Antibody Fv variants against a PDZ domain of human Disks large homolog 1

The binder, an antibody Fv, covers a surface of a PDZ domain from human Disks large homolog 1 that includes a groove between a strand and a helix, a neighbouring strand, and several loops bearing charged residues. All structures and binding effects described here are model predictions, and experiments might show otherwise.

Target sequence: KVVLHRGSTGLGFNIVGGEDGEGIFISFILAGGPADLSGELRKGDRIISVNSVDLRAASHEQAAAALKNAGQAVTIVAQYR

Starting design: VH: EVQLVESGGGLVQPGGSLRLSCAASGFTFSTKGMNWVRQAPGKGLEWVSWIITIEGAAYYADSVKGRFTISRDNAKNSLSLQMNSLRDEDTAVYYCARNEFLKKNYVMDVWGQGTTVTVSS VL: DIQMTQSPSSVSASVGDRVTITCRASQGISDDLAWYQQKPGKAPKFLIYAASSLASGVPSRFSGSGSGTDFTLTISSLQPEDFATYYCLQDKSVPFTFGGGTKVEIK

Computed backbone of the complex, before any changes:
Amino acid sequence: KVVLHRGSTGLGFNIVGGEDGEGIFISFILAGGPADLSGELRKGDRIISVNSVDLRAASHEQAAAALKNAGQAVTIVAQYR
Amino acid sequence: EVQLVESGGGLVQPGGSLRLSCAASGFTFSTKGMNWVRQAPGKGLEWVSWIITIEGAAYYADSVKGRFTISRDNAKNSLSLQMNSLRDEDTAVYYCARNEFLKKNYVMDVWGQGTTVTVSS
Amino acid sequence: DIQMTQSPSSVSASVGDRVTITCRASQGISDDLAWYQQKPGKAPKFLIYAASSLASGVPSRFSGSGSGTDFTLTISSLQPEDFATYYCLQDKSVPFTFGGGTKVEIK
């Protein structure tokens, strides 16, 4: 579990997945961004939830919406892969 | 068929502004990152900007930061590049390119034909 | 920013020749290196990702190798359609950066 605060570049990561319920995965981490500075998230990690919204079977669009709507302090539960 | 078509290029004076557009078809636009890449006459490729699929987060080459703004409209399947404070060195063919994610890497797998921007007094 | 130094800037070769192009990164980029081909008047074409993985539809005469800072694109037997300019791209970190290009010309 990690709490990120949005910076000028957002949360500092991107996602892939969500095609057949296979999960949402971190595809890129921006050096120096919130995700990088947290030290808790890595490329390839699976995102389980965002502010308690379950993303285990989410589509890409659902995950993007959850991240967009999460506010300035974003609680992410991720699983090491 | 996946297609990207750029438009909006033209002749502009230094200090001027121009807005480029890229119309996308044949794929789910909202799930793909998008890039602008430019090429000055007789020169190599230069990455200009990247917009990702979450939060509308965007990244820029140092040469264009503060002057160019990348944006996307997922409802219209369009990518834009607003170019302000144009300089002679911004003269180039501008390509839009789609990101695809393969294995562990983003690649620019589909490119448009390019639109030409000429900055000259 | 990561600088990509590509060499040679041009090479003259005949059909059937083995051609080797190199790219050097100013700092380690693991295998986050792609190769693109560009013919005059055309948009670039994606060839190789992750240093050594061929894009779909790319002939097996193309191969890539390398990790860290030193990377190579090899065309094992040059064909007429391979005369073009080749660019490497590091995609490890923003800003993404291209090498300066290598033009492969008819001898």

Numbering runs sequentially along each chain. Binder residues are marked VH or VL, and unmarked residues belong to the target. Each step applies swaps to the baseline, the best design so far.

Step 1 is VH Ile54Phe + Tyr106Asp. The isoleucine sits in the groove against Phe13, Asn14, Ile15, Ala64 and Leu67, while the tyrosine lies on Val16 and hydrogen-bonds to Asn14 and Ser27. Predicted affinity decreases, and the starting design remains the baseline. Phenylalanine reaches the same residues, but aspartate only grazes Asn14 and Ser27. Crowding in the groove or the lost tyrosine contacts could be responsible.

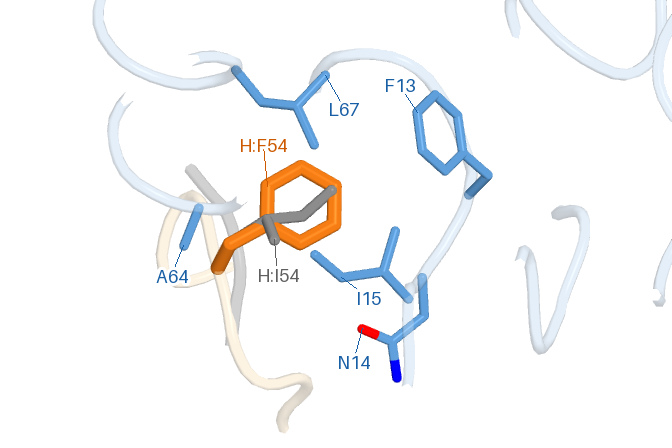
VH Ile54Phe, with the old side chain gray, the new one orange, and target Phe13, Asn14, Ile15, Ala64 and Leu67 blue. These views use one predicted model apiece and draw its polar contacts as dashes; the text counts only contacts that most of the models share.

Step 2, VH Thr28Lys + Lys104Asp, changes a CDR-H1 threonine that brushes Glu61 and a CDR-H3 lysine whose backbone hydrogen-bonds to Lys43. Predicted affinity is essentially unchanged, so neither swap is kept. The new lysine forms a salt bridge with Glu61 and the aspartate with Arg81, but these pairs may barely repay the cost of shedding water.

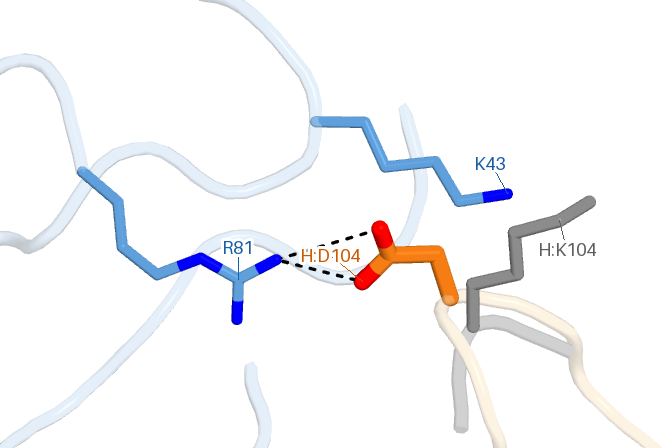
VH Lys104Asp beside target Lys43 and Arg81.

Step 3 is VH Thr31His + Lys104Arg. The threonine, in CDR-H1, rests on His60 of the helix, and the lysine has its backbone bond to Lys43. Predicted affinity increases, and both swaps enter the baseline. Histidine keeps the His60 contact and hydrogen-bonds to Glu19 and Glu61, while arginine adds a bond to the Lys43 backbone. Either hydrogen-bond donor could account for the gain.

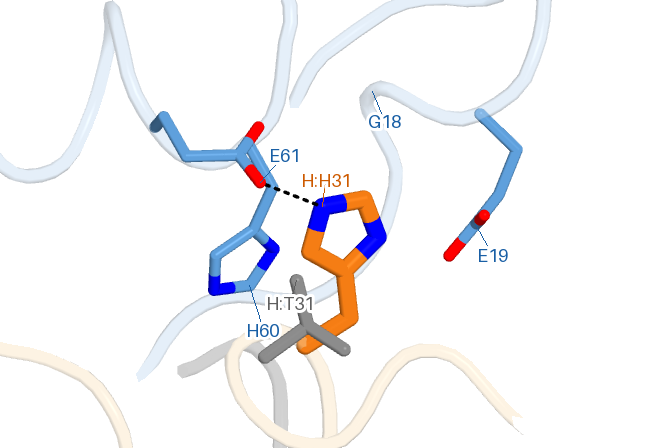
VH Thr31His with target Gly18, Glu19, His60 and Glu61.

In step 4, VH Arg104Gly + Tyr106Asp replaces that arginine and the tyrosine, which now contacts Val16, Ser27 and Phe28. Predicted affinity holds about level, and the baseline stands. Glycine retains the backbone bond to Lys43, and aspartate hydrogen-bonds to Ser27. Neither large side chain seems essential, although opposing effects could cancel.

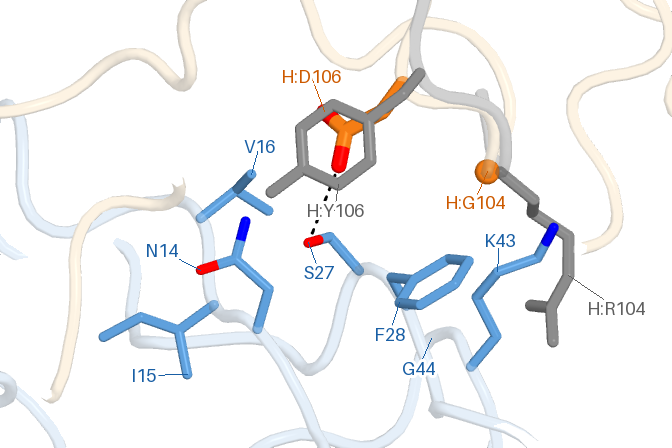
VH Arg104Gly + Tyr106Asp near target Val16, Ser27, Phe28 and Lys43.

Step 5, VH Thr53Ile + Ile54Met, alters the CDR-H2 threonine that hydrogen-bonds to His60 and the adjacent isoleucine in the groove. Predicted affinity decreases sharply, and the pair is dropped. The binder can no longer be placed reliably, so its contacts are unknown. Losing the hydroxyl or putting a longer, flexible chain into the groove may be the cause.

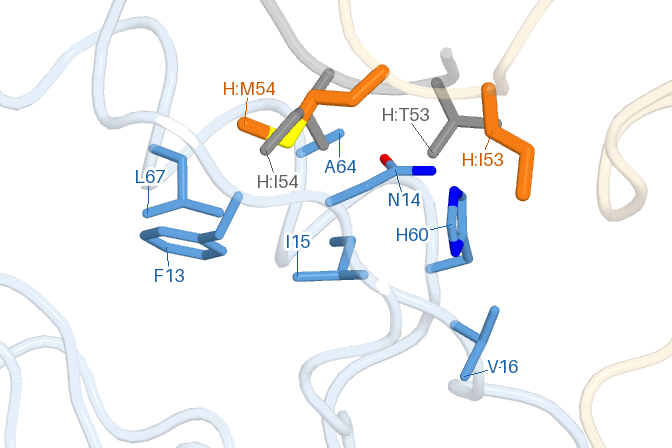
VH Thr53Ile + Ile54Met with target Phe13, Ile15, His60, Ala64 and Leu67.

Step 6 is VH Ile54Leu + Phe101Val, involving the same groove isoleucine and a CDR-H3 ring that lies against Val16 and Ser27. A large decrease in predicted affinity leaves the baseline as it was. No dependable binding geometry emerges. Both replacements are hydrophobic, which suggests that shape or size matters at one or both sites.

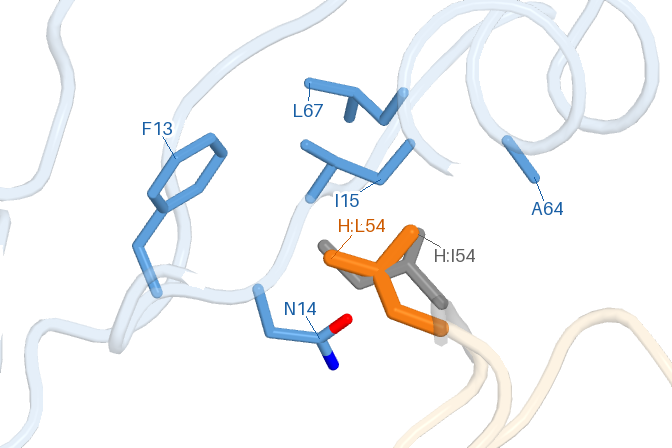
VH Ile54Leu among target Phe13, Asn14, Ile15, Ala64 and Leu67.

Step 7, VH Asn105His + Tyr106Asp, changes an asparagine that skims Lys43 and the tyrosine lying over Val16, Ser27 and Phe28. Predicted affinity increases, and both swaps are carried forward. Histidine has only marginal contact with Lys43, as does aspartate with Asn14 and Ser27, so the contacts do not explain the gain.

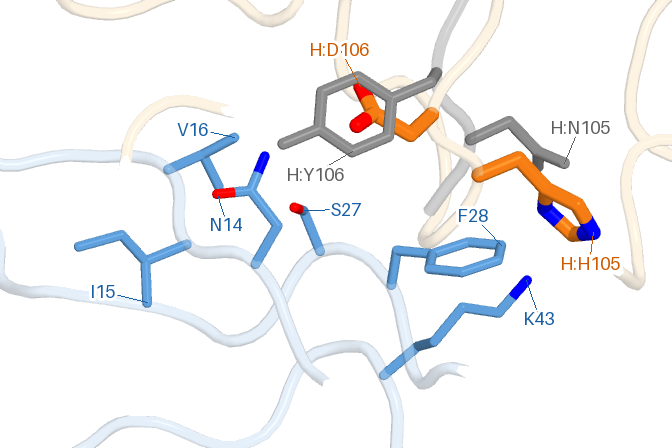
VH Asn105His + Tyr106Asp near target Asn14, Val16, Ser27, Phe28 and Lys43.

Step 8 makes the single swap VH Ile52Thr, at a CDR-H2 residue resting against Asn14. Predicted affinity decreases, so isoleucine stays. Threonine still touches Asn14, but VH Thr53, VH Ile54 and VH Glu55 lose their packing against His60, Ala64 and Gly10, respectively. The isoleucine probably helps seat the whole loop.

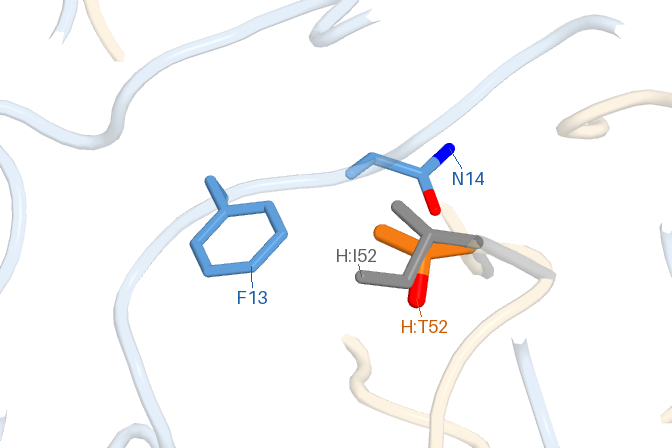
VH Ile52Thr beside target Phe13 and Asn14.

Step 9, VH Ile52Thr + Asp106Glu, repeats that swap at Asn14 and lengthens the aspartate that scarcely reaches Asn14 and Ser27. Predicted affinity again decreases, and neither is kept. Glutamate hydrogen-bonds to both residues, but VH Thr53 loses its bonds to Asn14 and VH Ile54 leaves Phe13. As in step 8, disturbance of CDR-H2 is the likely cost.

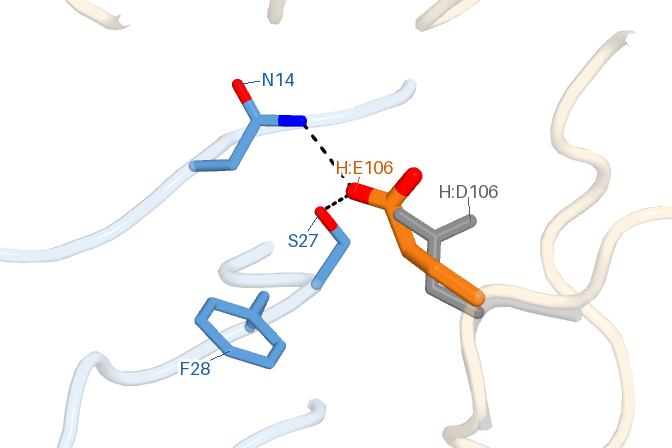
VH Asp106Glu with target Asn14, Ser27 and Phe28.

Step 10 is VH Arg104Pro + Asp106Tyr. The arginine backbone bonds to Lys43, and the aspartate sits loosely by Asn14 and Ser27. Predicted affinity decreases steeply, and the baseline holds. Tyrosine regains contacts with Asn14, Val16 and Ser27, but the Lys43 bond disappears and VH Lys103 approaches the similarly charged Arg81. Since earlier baselines carried tyrosine, distortion of the loop by proline is the likelier cause, though it is not tested alone.

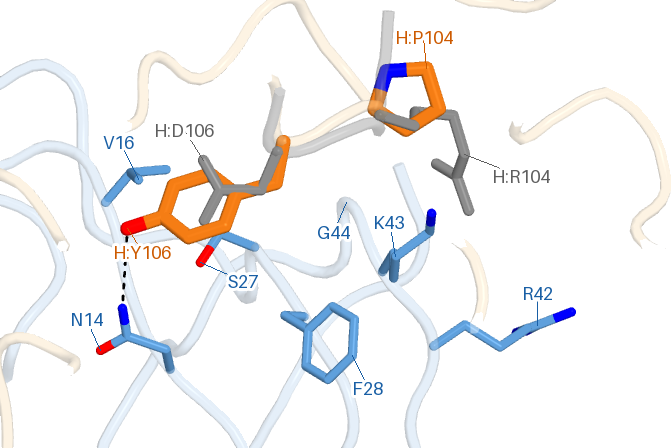
VH Arg104Pro + Asp106Tyr near target Asn14, Val16, Ser27 and Lys43.

Step 11, VH Ile52Thr + Glu55Gly, changes the isoleucine on Asn14 and a glutamate that pairs with Arg6, lies against Gly10 and Leu11, and hydrogen-bonds to the Leu11 backbone. Predicted affinity decreases greatly, and both swaps are discarded. The modelled placement is too uncertain to assign contacts. The drop exceeds that for VH Ile52Thr alone, suggesting that the glutamate is an anchor or that glycine loosens the loop.

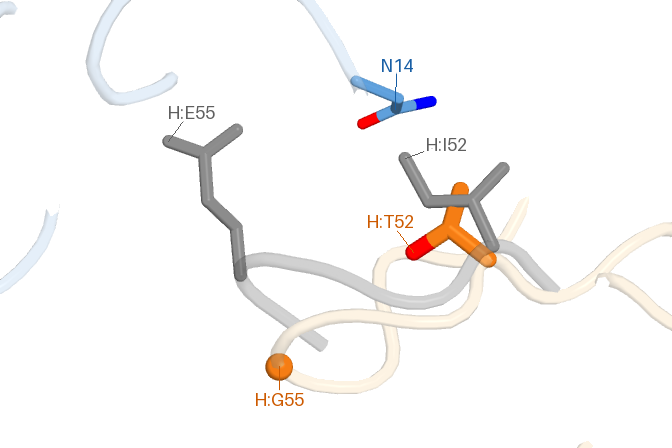
VH Ile52Thr + Glu55Gly near target Asn14, with the old binder laid onto the new pose.

In step 12, VH Tyr59Leu replaces a CDR-H2 ring that leans on Leu30. Predicted affinity decreases, and tyrosine is retained. Leucine still meets Leu30, but VH Glu55 trades its Arg6 salt bridge for one with Lys68, and VH Thr53 loses its backbone bond to Asn14. The ring may help keep the loop aligned.

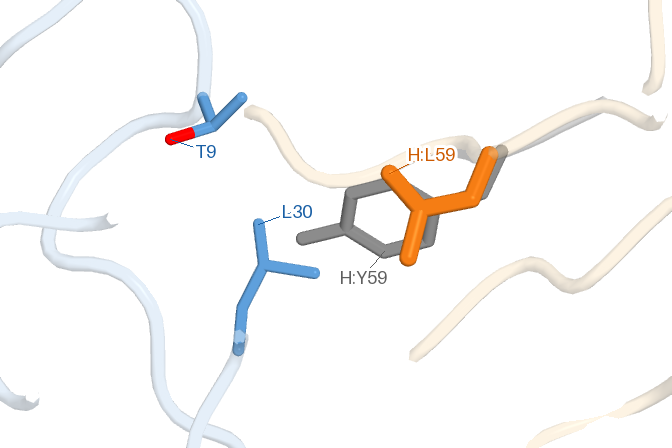
VH Tyr59Leu beside target Thr9 and Leu30.

Step 13 is VH His31Glu, at the histidine that touches His60 and bonds to Glu19 and Glu61. The result is a decrease in predicted affinity, so histidine stays. Glutamate keeps only the His60 contact, probably because the acidic neighbours repel it.

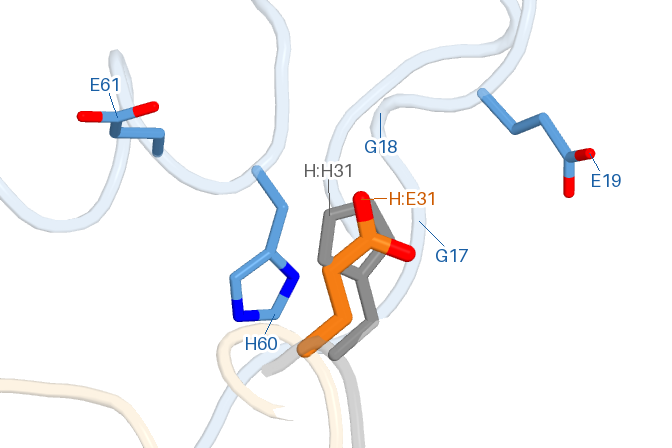
VH His31Glu with target Glu19, His60 and Glu61.

Step 14 applies VH Asp106Glu alone, at the aspartate on the fringe of Asn14 and Ser27. Predicted affinity increases, and the swap joins the baseline. Glutamate hydrogen-bonds to both residues and rests against Ser27, its extra methylene apparently supplying the reach. This supports VH Ile52Thr as the liability in step 9.

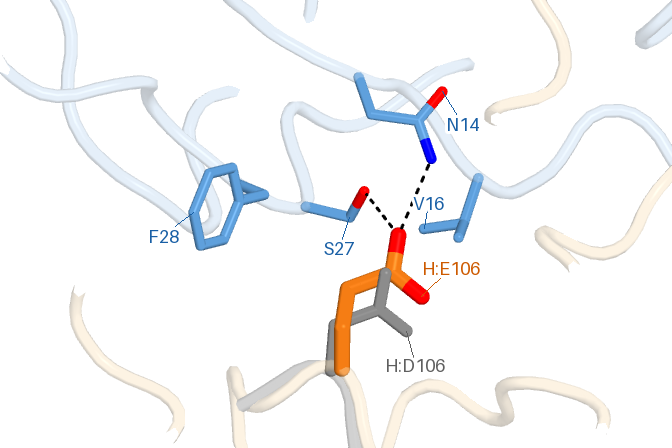
VH Asp106Glu with target Asn14, Val16, Ser27 and Phe28.

Step 15, VH His31Thr + Glu106Asp, replaces the histidine bonded to Glu19 and Glu61 and the glutamate bonded to Asn14 and Ser27. Predicted affinity decreases, leaving the baseline intact. Threonine contacts Glu19 and His60 but misses Glu61, and aspartate loses the strand hydrogen bonds. A new salt bridge from VH Lys32 to Glu19 seems insufficient to offset the shorter side chains.

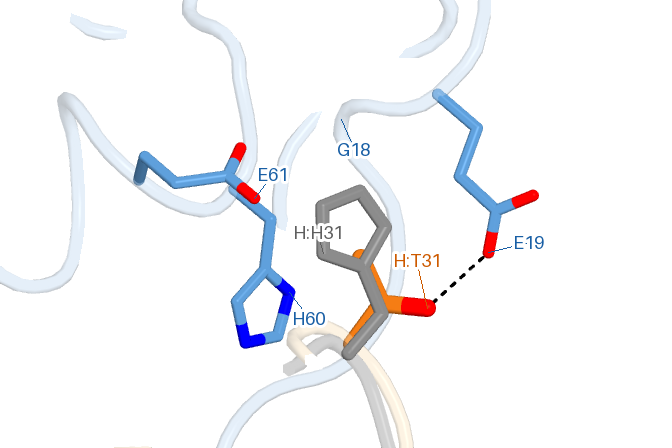
VH His31Thr with target Gly18, Glu19, His60 and Glu61.

Step 16, VH Glu106Asp + VL Phe96Pro, changes the same glutamate and a CDR-L3 ring that meets Phe28. Predicted affinity decreases markedly, and neither swap is adopted. Aspartate again falls short, proline makes no lasting target contact, and the backbone bonds from VH Thr53 to Asn14 and VH Arg104 to Lys43 vanish. Losing the aromatic contact probably adds to the cost of the shorter acid.

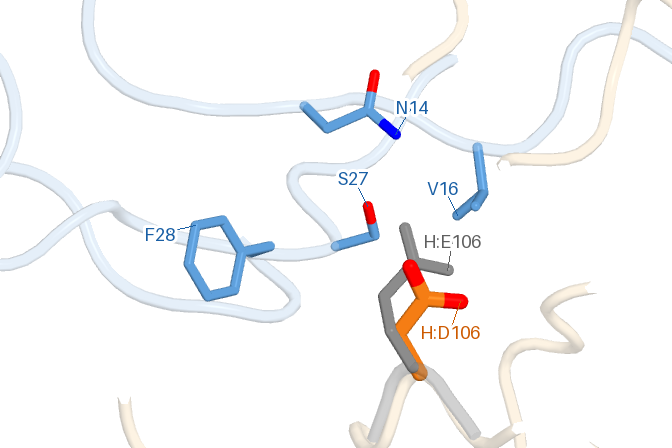
VH Glu106Asp with target Asn14, Val16, Ser27 and Phe28.

The best design overall comes from step 14. It carries VH Thr31His + Lys104Arg + Asn105His + Tyr106Glu, its interface is modelled with confidence, and its predicted affinity is far above that of the start.

Final design: VH: EVQLVESGGGLVQPGGSLRLSCAASGFTFSHKGMNWVRQAPGKGLEWVSWIITIEGAAYYADSVKGRFTISRDNAKNSLSLQMNSLRDEDTAVYYCARNEFLKRHEVMDVWGQGTTVTVSS VL: DIQMTQSPSSVSASVGDRVTITCRASQGISDDLAWYQQKPGKAPKFLIYAASSLASGVPSRFSGSGSGTDFTLTISSLQPEDFATYYCLQDKSVPFTFGGGTKVEIK

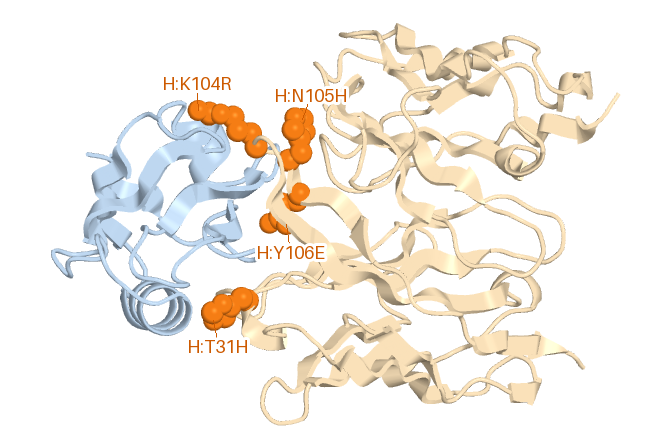
The final complex, with the target pale blue, the binder pale orange, and side chains that differ from the start as orange spheres.

The predictions favor an undisturbed CDR-H2 along the groove: VH Ile54 in the hydrophobic pocket, VH Ile52 and VH Thr53 against Asn14, acidic VH Glu55 at Arg6, and aromatic VH Tyr59 on Leu30. Around this core they favor polar side chains long enough to reach their partners, with histidine at VH 31 between Glu19 and Glu61 and glutamate at VH 106 for Asn14 and Ser27. The best design also keeps aromatic rings on the strands, with VH Trp50 and VL Phe96 on Phe28 and VH Phe101 on Val16. At VH 104 the backbone bond to Lys43 appears to matter more than the side chain, while the role of VH His105 remains unexplained.

The predictions disfavor an acid at VH 31, threonine at VH 52 and leucine at VH 59. On the less direct evidence of paired swaps, they also disfavor reshaping VH 53, 54 or 101, glycine at VH 55, and proline at VH 104 or VL 96. Extra salt bridges at the rim bring no evident predicted gain.